A helical protein surface crowded with charged and polar side chains is an awkward thing to grip. Every such group that a binder covers gives up water and needs a partner in return, and there is little exposed hydrocarbon to help pay the cost. The site considered here, rich in carboxylates and dotted with leucines, belongs to the mitochondrial NADPH-dependent 3-demethoxyubiquinone 3-hydroxylase of Caenorhabditis elegans.

Target sequence: AHTAASRQALIEKIIRVDHAGELGADRIYAGQLAVLQGSSVGSVIKKMWDEEKEHLDTMERLAAKHNVPHTVFSPVFSVAAYALGVGSALLGKEGAMACTIAVEELIGQHYNDQLKELLADDPETHKELLKILTRLRDEELHHHDTGVEHDGMKAPAYSALKWIIQTGCKGAIAIAEKI

The starting binder, a 120-residue nanobody: QGQLVESGGGLVQPGGSLRLSCADAGDIFEFIYMAWYRQAPGKERELVARISSTGKTYYADFVKGRFTISRDNAKSTLYLQMNSLKPEDTAMYYCARRDLSGFIFTYGYWGQGTRVTVSA

The two are predicted to dock like this:
Amino acid sequence: AHTAASRQALIEKIIRVDHAGELGADRIYAGQLAVLQGSSVGSVIKKMWDEEKEHLDTMERLAAKHNVPHTVFSPVFSVAAYALGVGSALLGKEGAMACTIAVEELIGQHYNDQLKELLADDPETHKELLKILTRLRDEELHHHDTGVEHDGMKAPAYSALKWIIQTGCKGAIAIAEKI
Amino acid sequence: QGQLVESGGGLVQPGGSLRLSCADAGDIFEFIYMAWYRQAPGKERELVARISSTGKTYYADFVKGRFTISRDNAKSTLYLQMNSLKPEDTAMYYCARRDLSGFIFTYGYWGQGTRVTVSA
Repeated sequence: AHTAASRQALIEKIIRVDHAGELGADRIYAGQLAVLQGSSVGSVIKKMWDEEKEHLDTMERLAAKHNVPHTVFSPVFSVAAYALGVGSALLGKEGAMACTIAVEELIGQHYNDQLKELLADDPETHKELLKILTRLRDEELHHHDTGVEHDGMKAPAYSALKWIIQTGCKGAIAIAEKI
Repeated sequence: QGQLVESGGGLVQPGGSLRLSCADAGDIFEFIYMAWYRQAPGKERELVARISSTGKTYYADFVKGRFTISRDNAKSTLYLQMNSLKPEDTAMYYCARRDLSGFIFTYGYWGQGTRVTVSA
């Protein structure tokens, strides 16, 4: 169990990290759609992007409610995420979907780990956050599955691409957890 | 705990209906993302429908509105209502759930399946 001070620090860290993740996802999908808008997968990407916009709005409202500033690296993460979206989509549908798989897997797993930590602390105190994060986790699972269904695992050098993307995302998470 | 038991399969004429059930003995059914899969003779196992822990549903394209996935958290039970059945729906139907204790992007638990036969 957490002290009151450590509980507040946990909540602030969760909100800061999750906001950075949703900002990243929003920017990735925007970059992908800039390349693939006219393609057969464009409507799929648009739908996922619309859902990520709602996720980002949710995290912005939570950050405001809890007075949690965004990570100081939000502008850098935003630009990097957009470039990743464009770059992955320039590899075609499979590249864009491989990026989606890689990112959503890591974000979704991170949400699940946060849910376990909140449940171990105090489910009643964290009722609102548990509800929000459960929904967002499940929607990231769906986005991951969408990437698989649209041939993301057939991307050239898929394993290397996934490793590079996930390593970068882990670094961003580690930075956002601190500042 | 972790045991999935399917029921409700059987023989039905084309156009008929069946309701499949999957009982989950676990205590935290409400946090479990679940699915129905099927496997026809000589074919790969394929997704039929998914349902999130919050009740949001997703269907394979071949379902075309004929099947409905649902869950009853109070009974820890997953359902698949199958209407307008076709001979092509003949398969072994499995329920599956995500492994929320570990890596959540795989279905770590599967039932033994229930057979559905739609005779021409």

All structures and changes in binding were computed, not measured. Numbering runs sequentially along each chain and follows no antibody scheme. Mutated residues always belong to the binder, and the residues they touch to the target. Each round began from the running best, initially the starting nanobody.

Round 1 made F31->Y in CDR1, the first of the nanobody's binding loops, where the phenylalanine grazed the target's T134 and R137. Against the running best, it likely tied on binding and was not kept. Y31 formed a backbone hydrogen bond with R137, and the binder's T54 settled against R135, but the added hydroxyl apparently offered little.

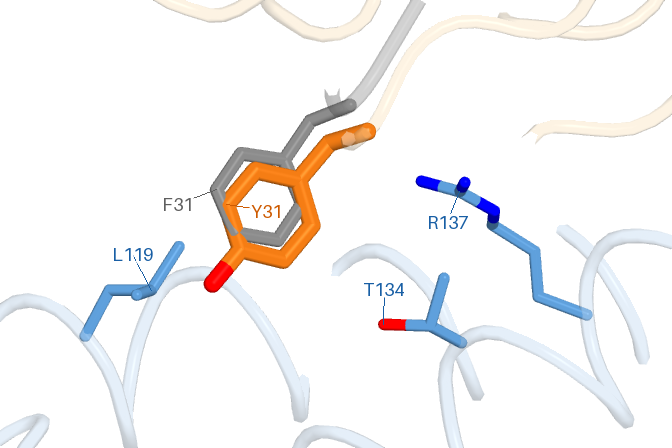
F31->Y, with the old side chain gray, the new one orange, and target residues L119, T134 and R137 blue. In every panel, a dashed line is a polar contact in that particular model; the description keeps to bonds found in a majority of the models.

Round 2 tried R50->T in CDR2. The arginine had hydrogen-bonded to H142 and formed salt bridges with D145 and E149. The model expected binding to hold, and the running best stayed. T50 made no lasting contact, while the binder's F31 and T54 gained packing against T134 and R135, respectively. Exposed salt bridges often barely repay the water they displace, which may explain the tie.

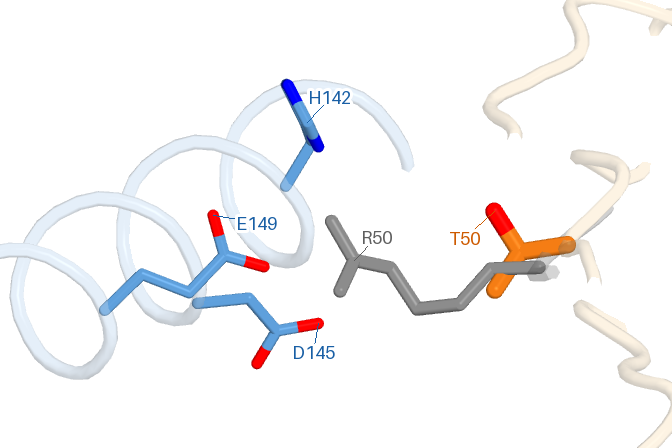
R50->T beside target residues H142, D145 and E149.

Round 3 combined I32->L + F103->S + I104->V. I32 in CDR1 had no regular partner. In CDR3, F103 rested on E105, and I104 lay against Q109, N112, R137 and L141. Following these mutations, predicted binding was essentially unaltered, so none was kept. L32 brushed R137, S103 only brushed Q109, and V104 gave up R137. Elsewhere the binder's F31 and T54 gained packing as R50 lost H142 and E149, so gains and losses may have cancelled.

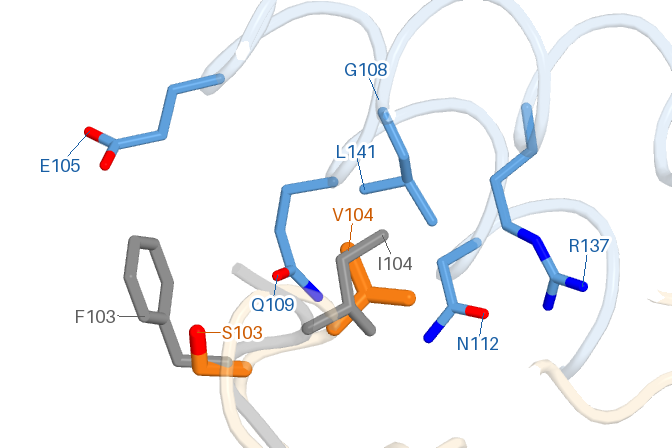
I104->V and F103->S with target residues E105, Q109, N112, R137 and L141.

Round 4 introduced Y33->K + T54->N + K56->N. Y33 in CDR1 had covered D138 and L141. In CDR2, T54 had skimmed T134, R135 and D138, and K56 had paired with E51. Owing to this set, the modelled complex weakened greatly, and the set was dropped. The binder could no longer be placed reliably. Losing the aromatic cover over L141 was a plausible cause, though not an isolated one.

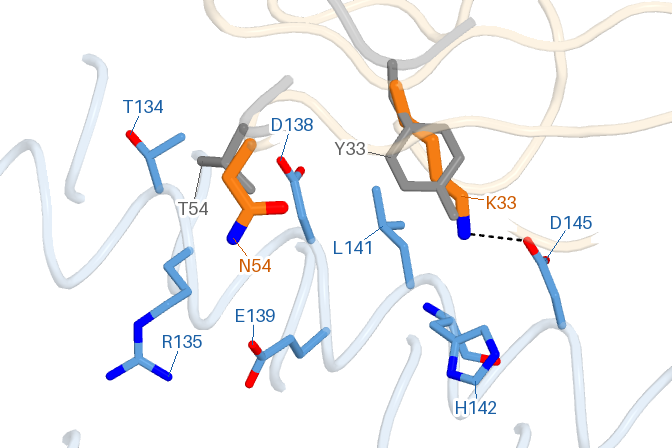
Y33->K and T54->N near target residues T134, R135, D138 and L141.

Round 5 made R50->N + Y58->N + G102->L. R50 had reached H142, D145 and E149, its CDR2 neighbour Y58 had leaned on H142, and G102 in CDR3 had a backbone hydrogen bond with Q109. Against the running best, the combination likely lost heavily on binding, and it gave no trustworthy structure. Since position 50 had tolerated threonine, suspicion fell more on removing the Y58 ring or the glycine, which can adopt backbone angles that leucine resists.

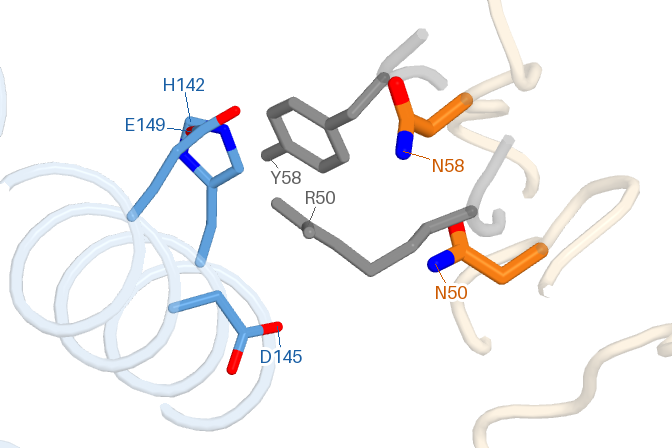
R50->N and Y58->N with target residues H142, D145 and E149.

Round 6 tested R50->H, again replacing the partner of H142, D145 and E149. The model expected binding to hold, and arginine was retained. H50 found no steady partner and the binder's R98 lost L141 and D145, while F31 and T54 gained packing. As with threonine, the arginine's network seemed worth less than its appearance suggested.

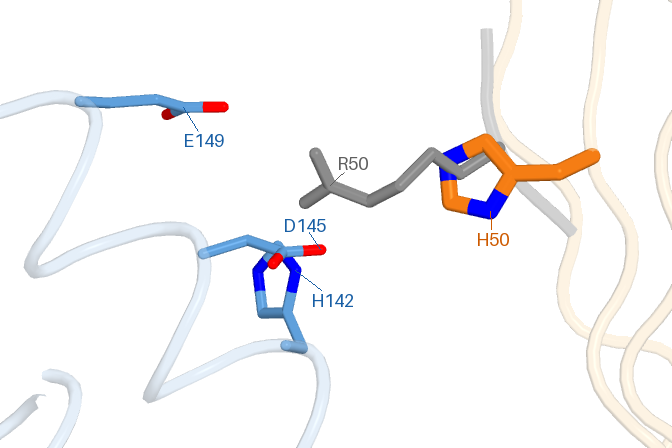
R50->H beside target residues H142, D145 and E149.

Round 7 took I104->V alone, shortening the CDR3 side chain that lay against Q109, N112, R137 and L141. Following this mutation, predicted binding was enhanced, and the variant became the running best. Valine released R137 but kept the other packing and the backbone hydrogen bond with Q109. The binder's F31 gained L130 and T134, and T54 gained R135, although F105 lost E104. One carbon fewer may have let the loops seat better, a benefit perhaps masked by the companion mutations in round 3.

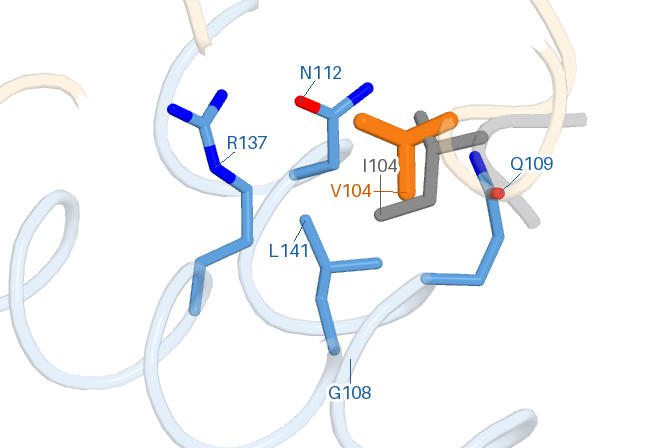
I104->V among target residues G108, Q109, N112, R137 and L141.

Round 8 combined F31->V + Y33->A + V104->Q. F31 by now touched L119, L130, T134 and R137, Y33 covered D138 and L141, and V104 met Q109, N112 and L141. Owing to these changes, the predicted complex weakened sharply, and they were discarded. No dependable arrangement emerged. Removing both rings while making position 104 polar probably stripped away too much nonpolar contact.

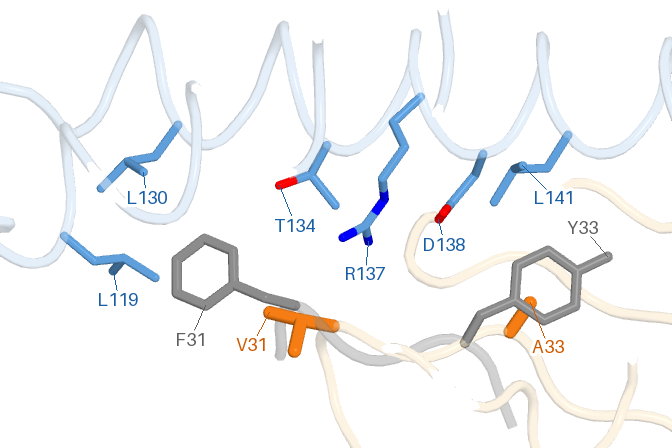
F31->V and Y33->A with target residues L119, L130, T134, D138 and L141.

Round 9 tried T54->D + V104->L + G108->A. T54 had rested on R135 and V104 on Q109, N112 and L141, while the binder's own G108, in CDR3, had no stable contact. Against the running best, the set likely lost on binding. D54 scarcely reached R135, A108 stayed unengaged, and L104 added the target's G108 and R137. The binder's F31 lost L130. Leucine, like isoleucine, may have been too bulky for the best seating, but its effect was not isolated.

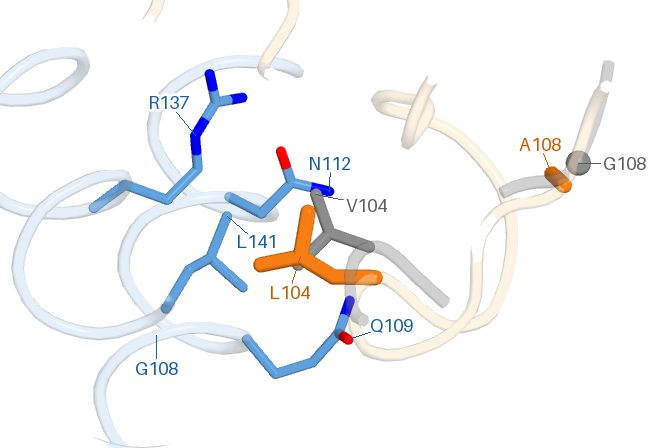
The binder's V104->L and G108->A with target residues G108, Q109, N112, R137 and L141.

Round 10 made L100->Y + S101->D + F105->Y in CDR3. L100 and S101 had backbone hydrogen bonds with N112 and K116, respectively, and F105 lay across the target's E105, G108, Q109, L141 and H144. The model expected binding to hold, so the running best stood. Both backbone bonds survived, Y100 added packing, and Y105 hydrogen-bonded to the target backbone at E104 and G108. The cost of burying a hydroxyl, or packing lost by the binder's F31 and R98, may have offset these gains.

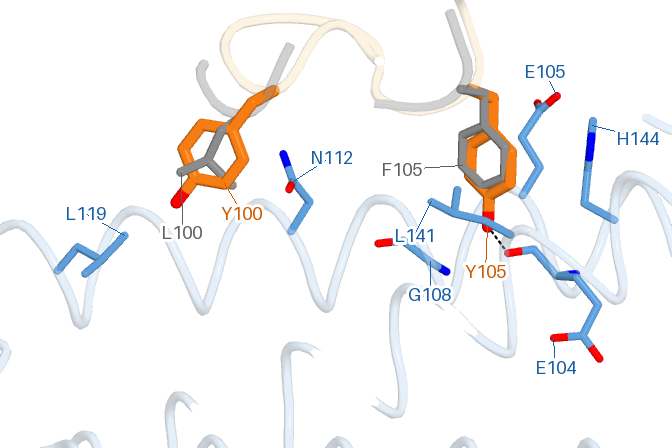
F105->Y and L100->Y with target residues E104, E105, G108, N112, L141 and H144.

Round 11 introduced S52->K + L100->H + F105->Q. S52 in CDR2 had sat against D138, L100 had bonded to N112, and F105 had spanned the target from E105 to H144. Following these mutations, predicted binding was severely reduced, and no credible placement remained. Losing the broad phenyl ring could account for this, as could forcing lysine into a serine's space.

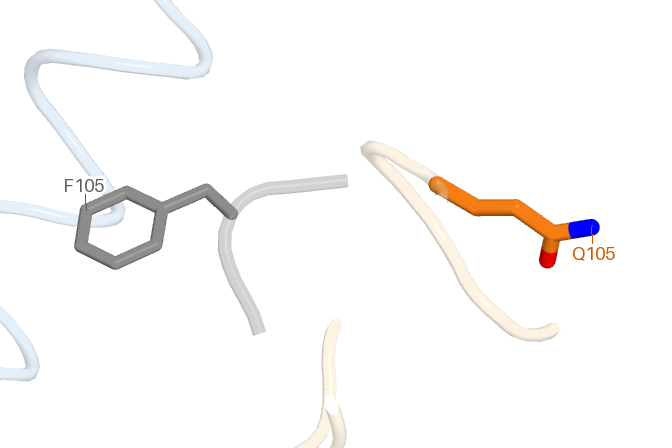
F105->Q, with the old binder laid onto the new pose and no target residue near enough to draw.

Round 12 combined K56->R + D99->S + F103->N. K56 now only grazed E51, D99 in CDR3 grazed N112, and F103 rested on E105. Owing to this set, the modelled complex weakened, and the running best stayed. R56 formed a salt bridge with E51 but approached the target's positively charged K47. S99 still grazed N112, and N103 merely brushed Q109. Repulsion, lost packing or a disturbed CDR3 could each have contributed.

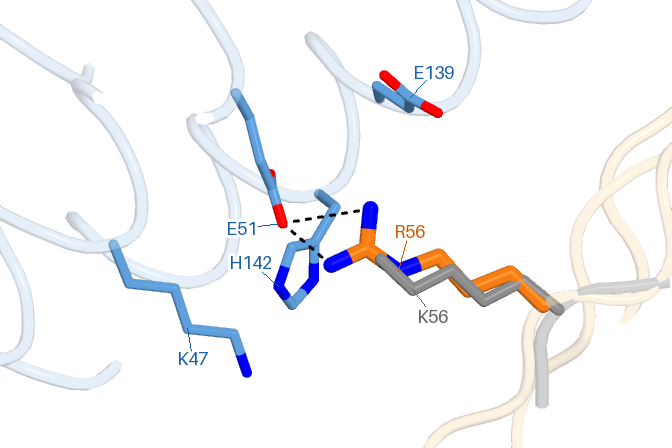
K56->R near target residues K47, E51, E139 and H142.

Round 13 made Y33->K + L100->Q + V104->N. Y33 had covered D138 and L141, L100 had bonded to N112, and V104 had met Q109, N112 and L141. Against the running best, this variant likely lost on binding by a wide margin. Its position was too uncertain to read contacts from, but replacing the ring and the valine around L141 with more polar groups was a reasonable suspect.

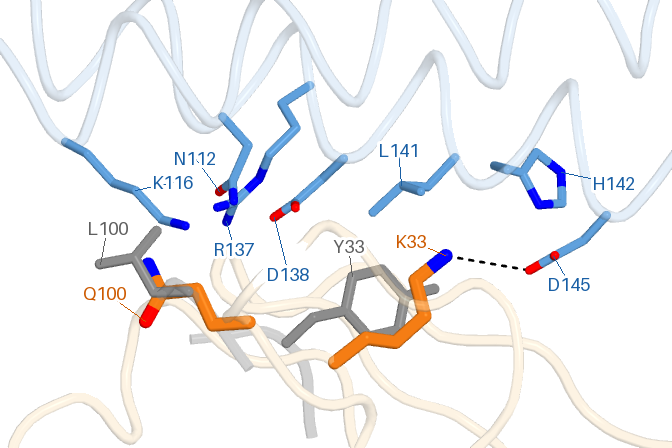
Y33->K and L100->Q with target residues N112, K116, D138 and L141.

Round 14 tested D99->H, at a CDR3 residue in only glancing contact with N112. The model expected binding to fall steeply and found no reliable way to seat the binder. The contacts did not explain this. Aspartate may have supported the loop's shape, which would also fit the loss in round 12, where it became serine.

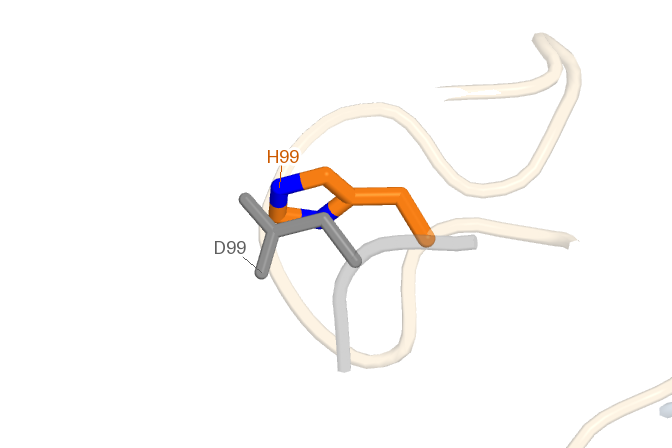
D99->H, with no target residue near enough to draw.

Round 15 tried I28->L in CDR1, where isoleucine had no persistent contact with the target. Following this mutation, predicted binding was enhanced, and L28 joined V104 in the running best. The leucine packed against L119. The two side chains are isomers, so moving the branch outward probably brought a methyl group within reach of this nonpolar patch.

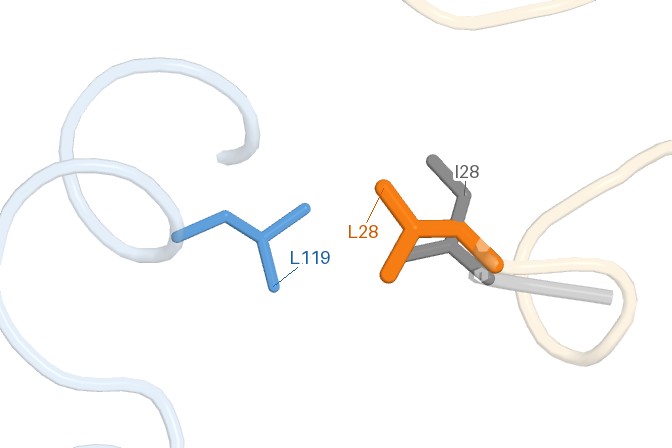
I28->L beside target residue L119.

Round 16 made F105->W, enlarging the ring that lay across the target's E105, G108, Q109, L141 and H144. Owing to this mutation, the predicted complex weakened greatly, and phenylalanine stayed. W105 gained a hydrogen bond with E105 but lost G108 and L141, and the binder's F103 came away from E105. The shallow space over the target's glycine apparently accepted a single ring, phenylalanine or tyrosine, better than a fused one.

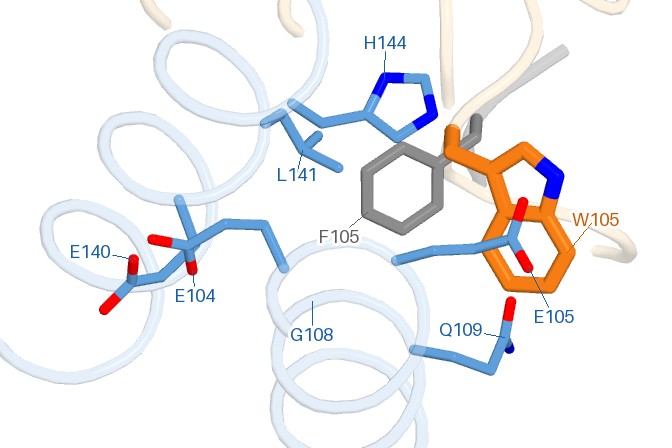
F105->W with target residues E105, G108, Q109, L141 and H144.

Round 17 combined F31->Y + T54->D + F103->N. F31 had packed against L119 and T134 with a backbone hydrogen bond to R137, T54 had touched R135, and F103 had touched E105 and Q109. Against the running best, the set likely won on binding, and all three were carried forward. Y31 kept the old contacts, D54 sat near the like-charged D138, and N103 only grazed Q109. A new hydrogen bond from the binder's S53 to R137 may have helped, but the contacts explained little else. Each mutation had earlier appeared in a tie or a loss, so context probably mattered, and none could take the credit alone.

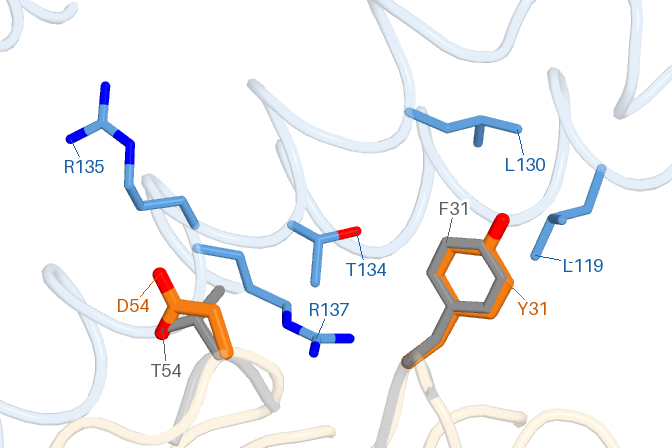
F31->Y and T54->D with target residues L119, L130, T134, R135 and R137.

Round 18 tested L100->Q, where the leucine had a backbone hydrogen bond with N112. The model expected binding to hold, and leucine was retained. Q100 kept that bond, and the binder's V104 regained packing against L141. A contact made through the backbone presumably depended little on the side chain, as the tyrosine in round 10 had also suggested.

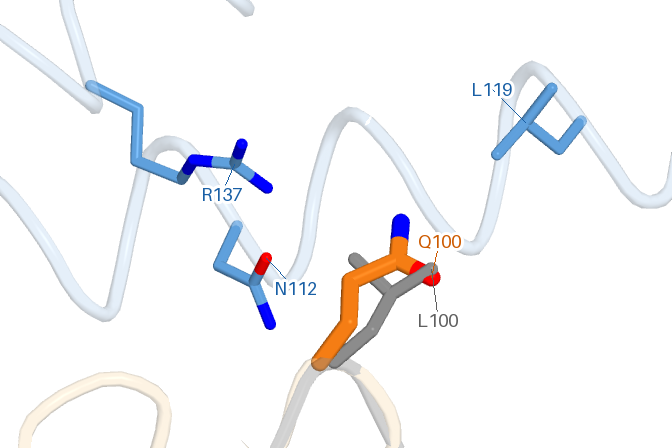
L100->Q near target residues N112, L119 and R137.

Round 19 tried Y33->R, replacing the ring over D138 and L141. Following this mutation, predicted binding was greatly reduced, and tyrosine stayed. R33 still touched both residues and formed a salt bridge with D145, but the binder's R98 lost its own bridge to D145, Y31 lost T134, and S53 lost R137. The new charge seemed to displace an existing partner and unsettle its neighbours.

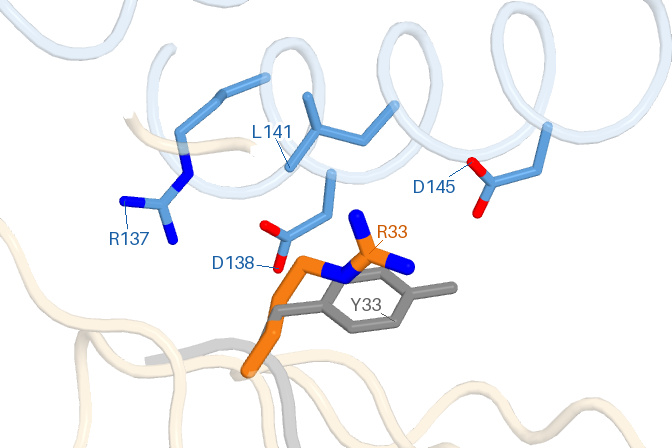
Y33->R with target residues R137, D138, L141 and D145.

The best design overall came from round 17. It carried I28->L + F31->Y + T54->D + F103->N + I104->V, had a confidently modelled interface, and was predicted to bind far better than the starting nanobody.

Its sequence: QGQLVESGGGLVQPGGSLRLSCADAGDLFEYIYMAWYRQAPGKERELVARISSDGKTYYADFVKGRFTISRDNAKSTLYLQMNSLKPEDTAMYYCARRDLSGNVFTYGYWGQGTRVTVSA

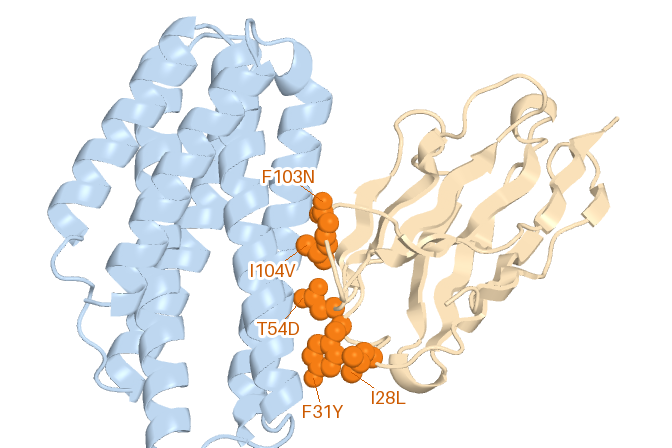
The whole final complex, with the target pale blue, the binder pale orange, and side chains that differ from the start as orange spheres.

For all the charge on this site, the predictions favored well-fitted aromatic and aliphatic side chains over its nonpolar patches. That meant leucine at binder position 28 and a ring at 31 against the target's L119, tyrosine at 33 over D138 and L141, a compact valine at 104 against Q109 and N112, and phenylalanine, or perhaps tyrosine, at 105 over the target's G108 and L141. Only I28->L and I104->V improved predicted binding as single mutations.

Around that core, the favored design kept small serines at 52 and 53 beside the target's D138, tyrosine at 58 on H142, and arginine at 98 paired with D145. Its CDR3 retained D99 and G102 and made backbone hydrogen bonds with Q109, N112 and K116. Binder positions 50 and 100 tolerated the single substitutions tried. The predictions disfavored a positive charge at 33, histidine at 99 and tryptophan at 105, and, on the weaker evidence of combined mutations, larger or polar residues at 104. An extra salt bridge or hydrogen bond was no advantage in these models when it came at the expense of the surrounding fit.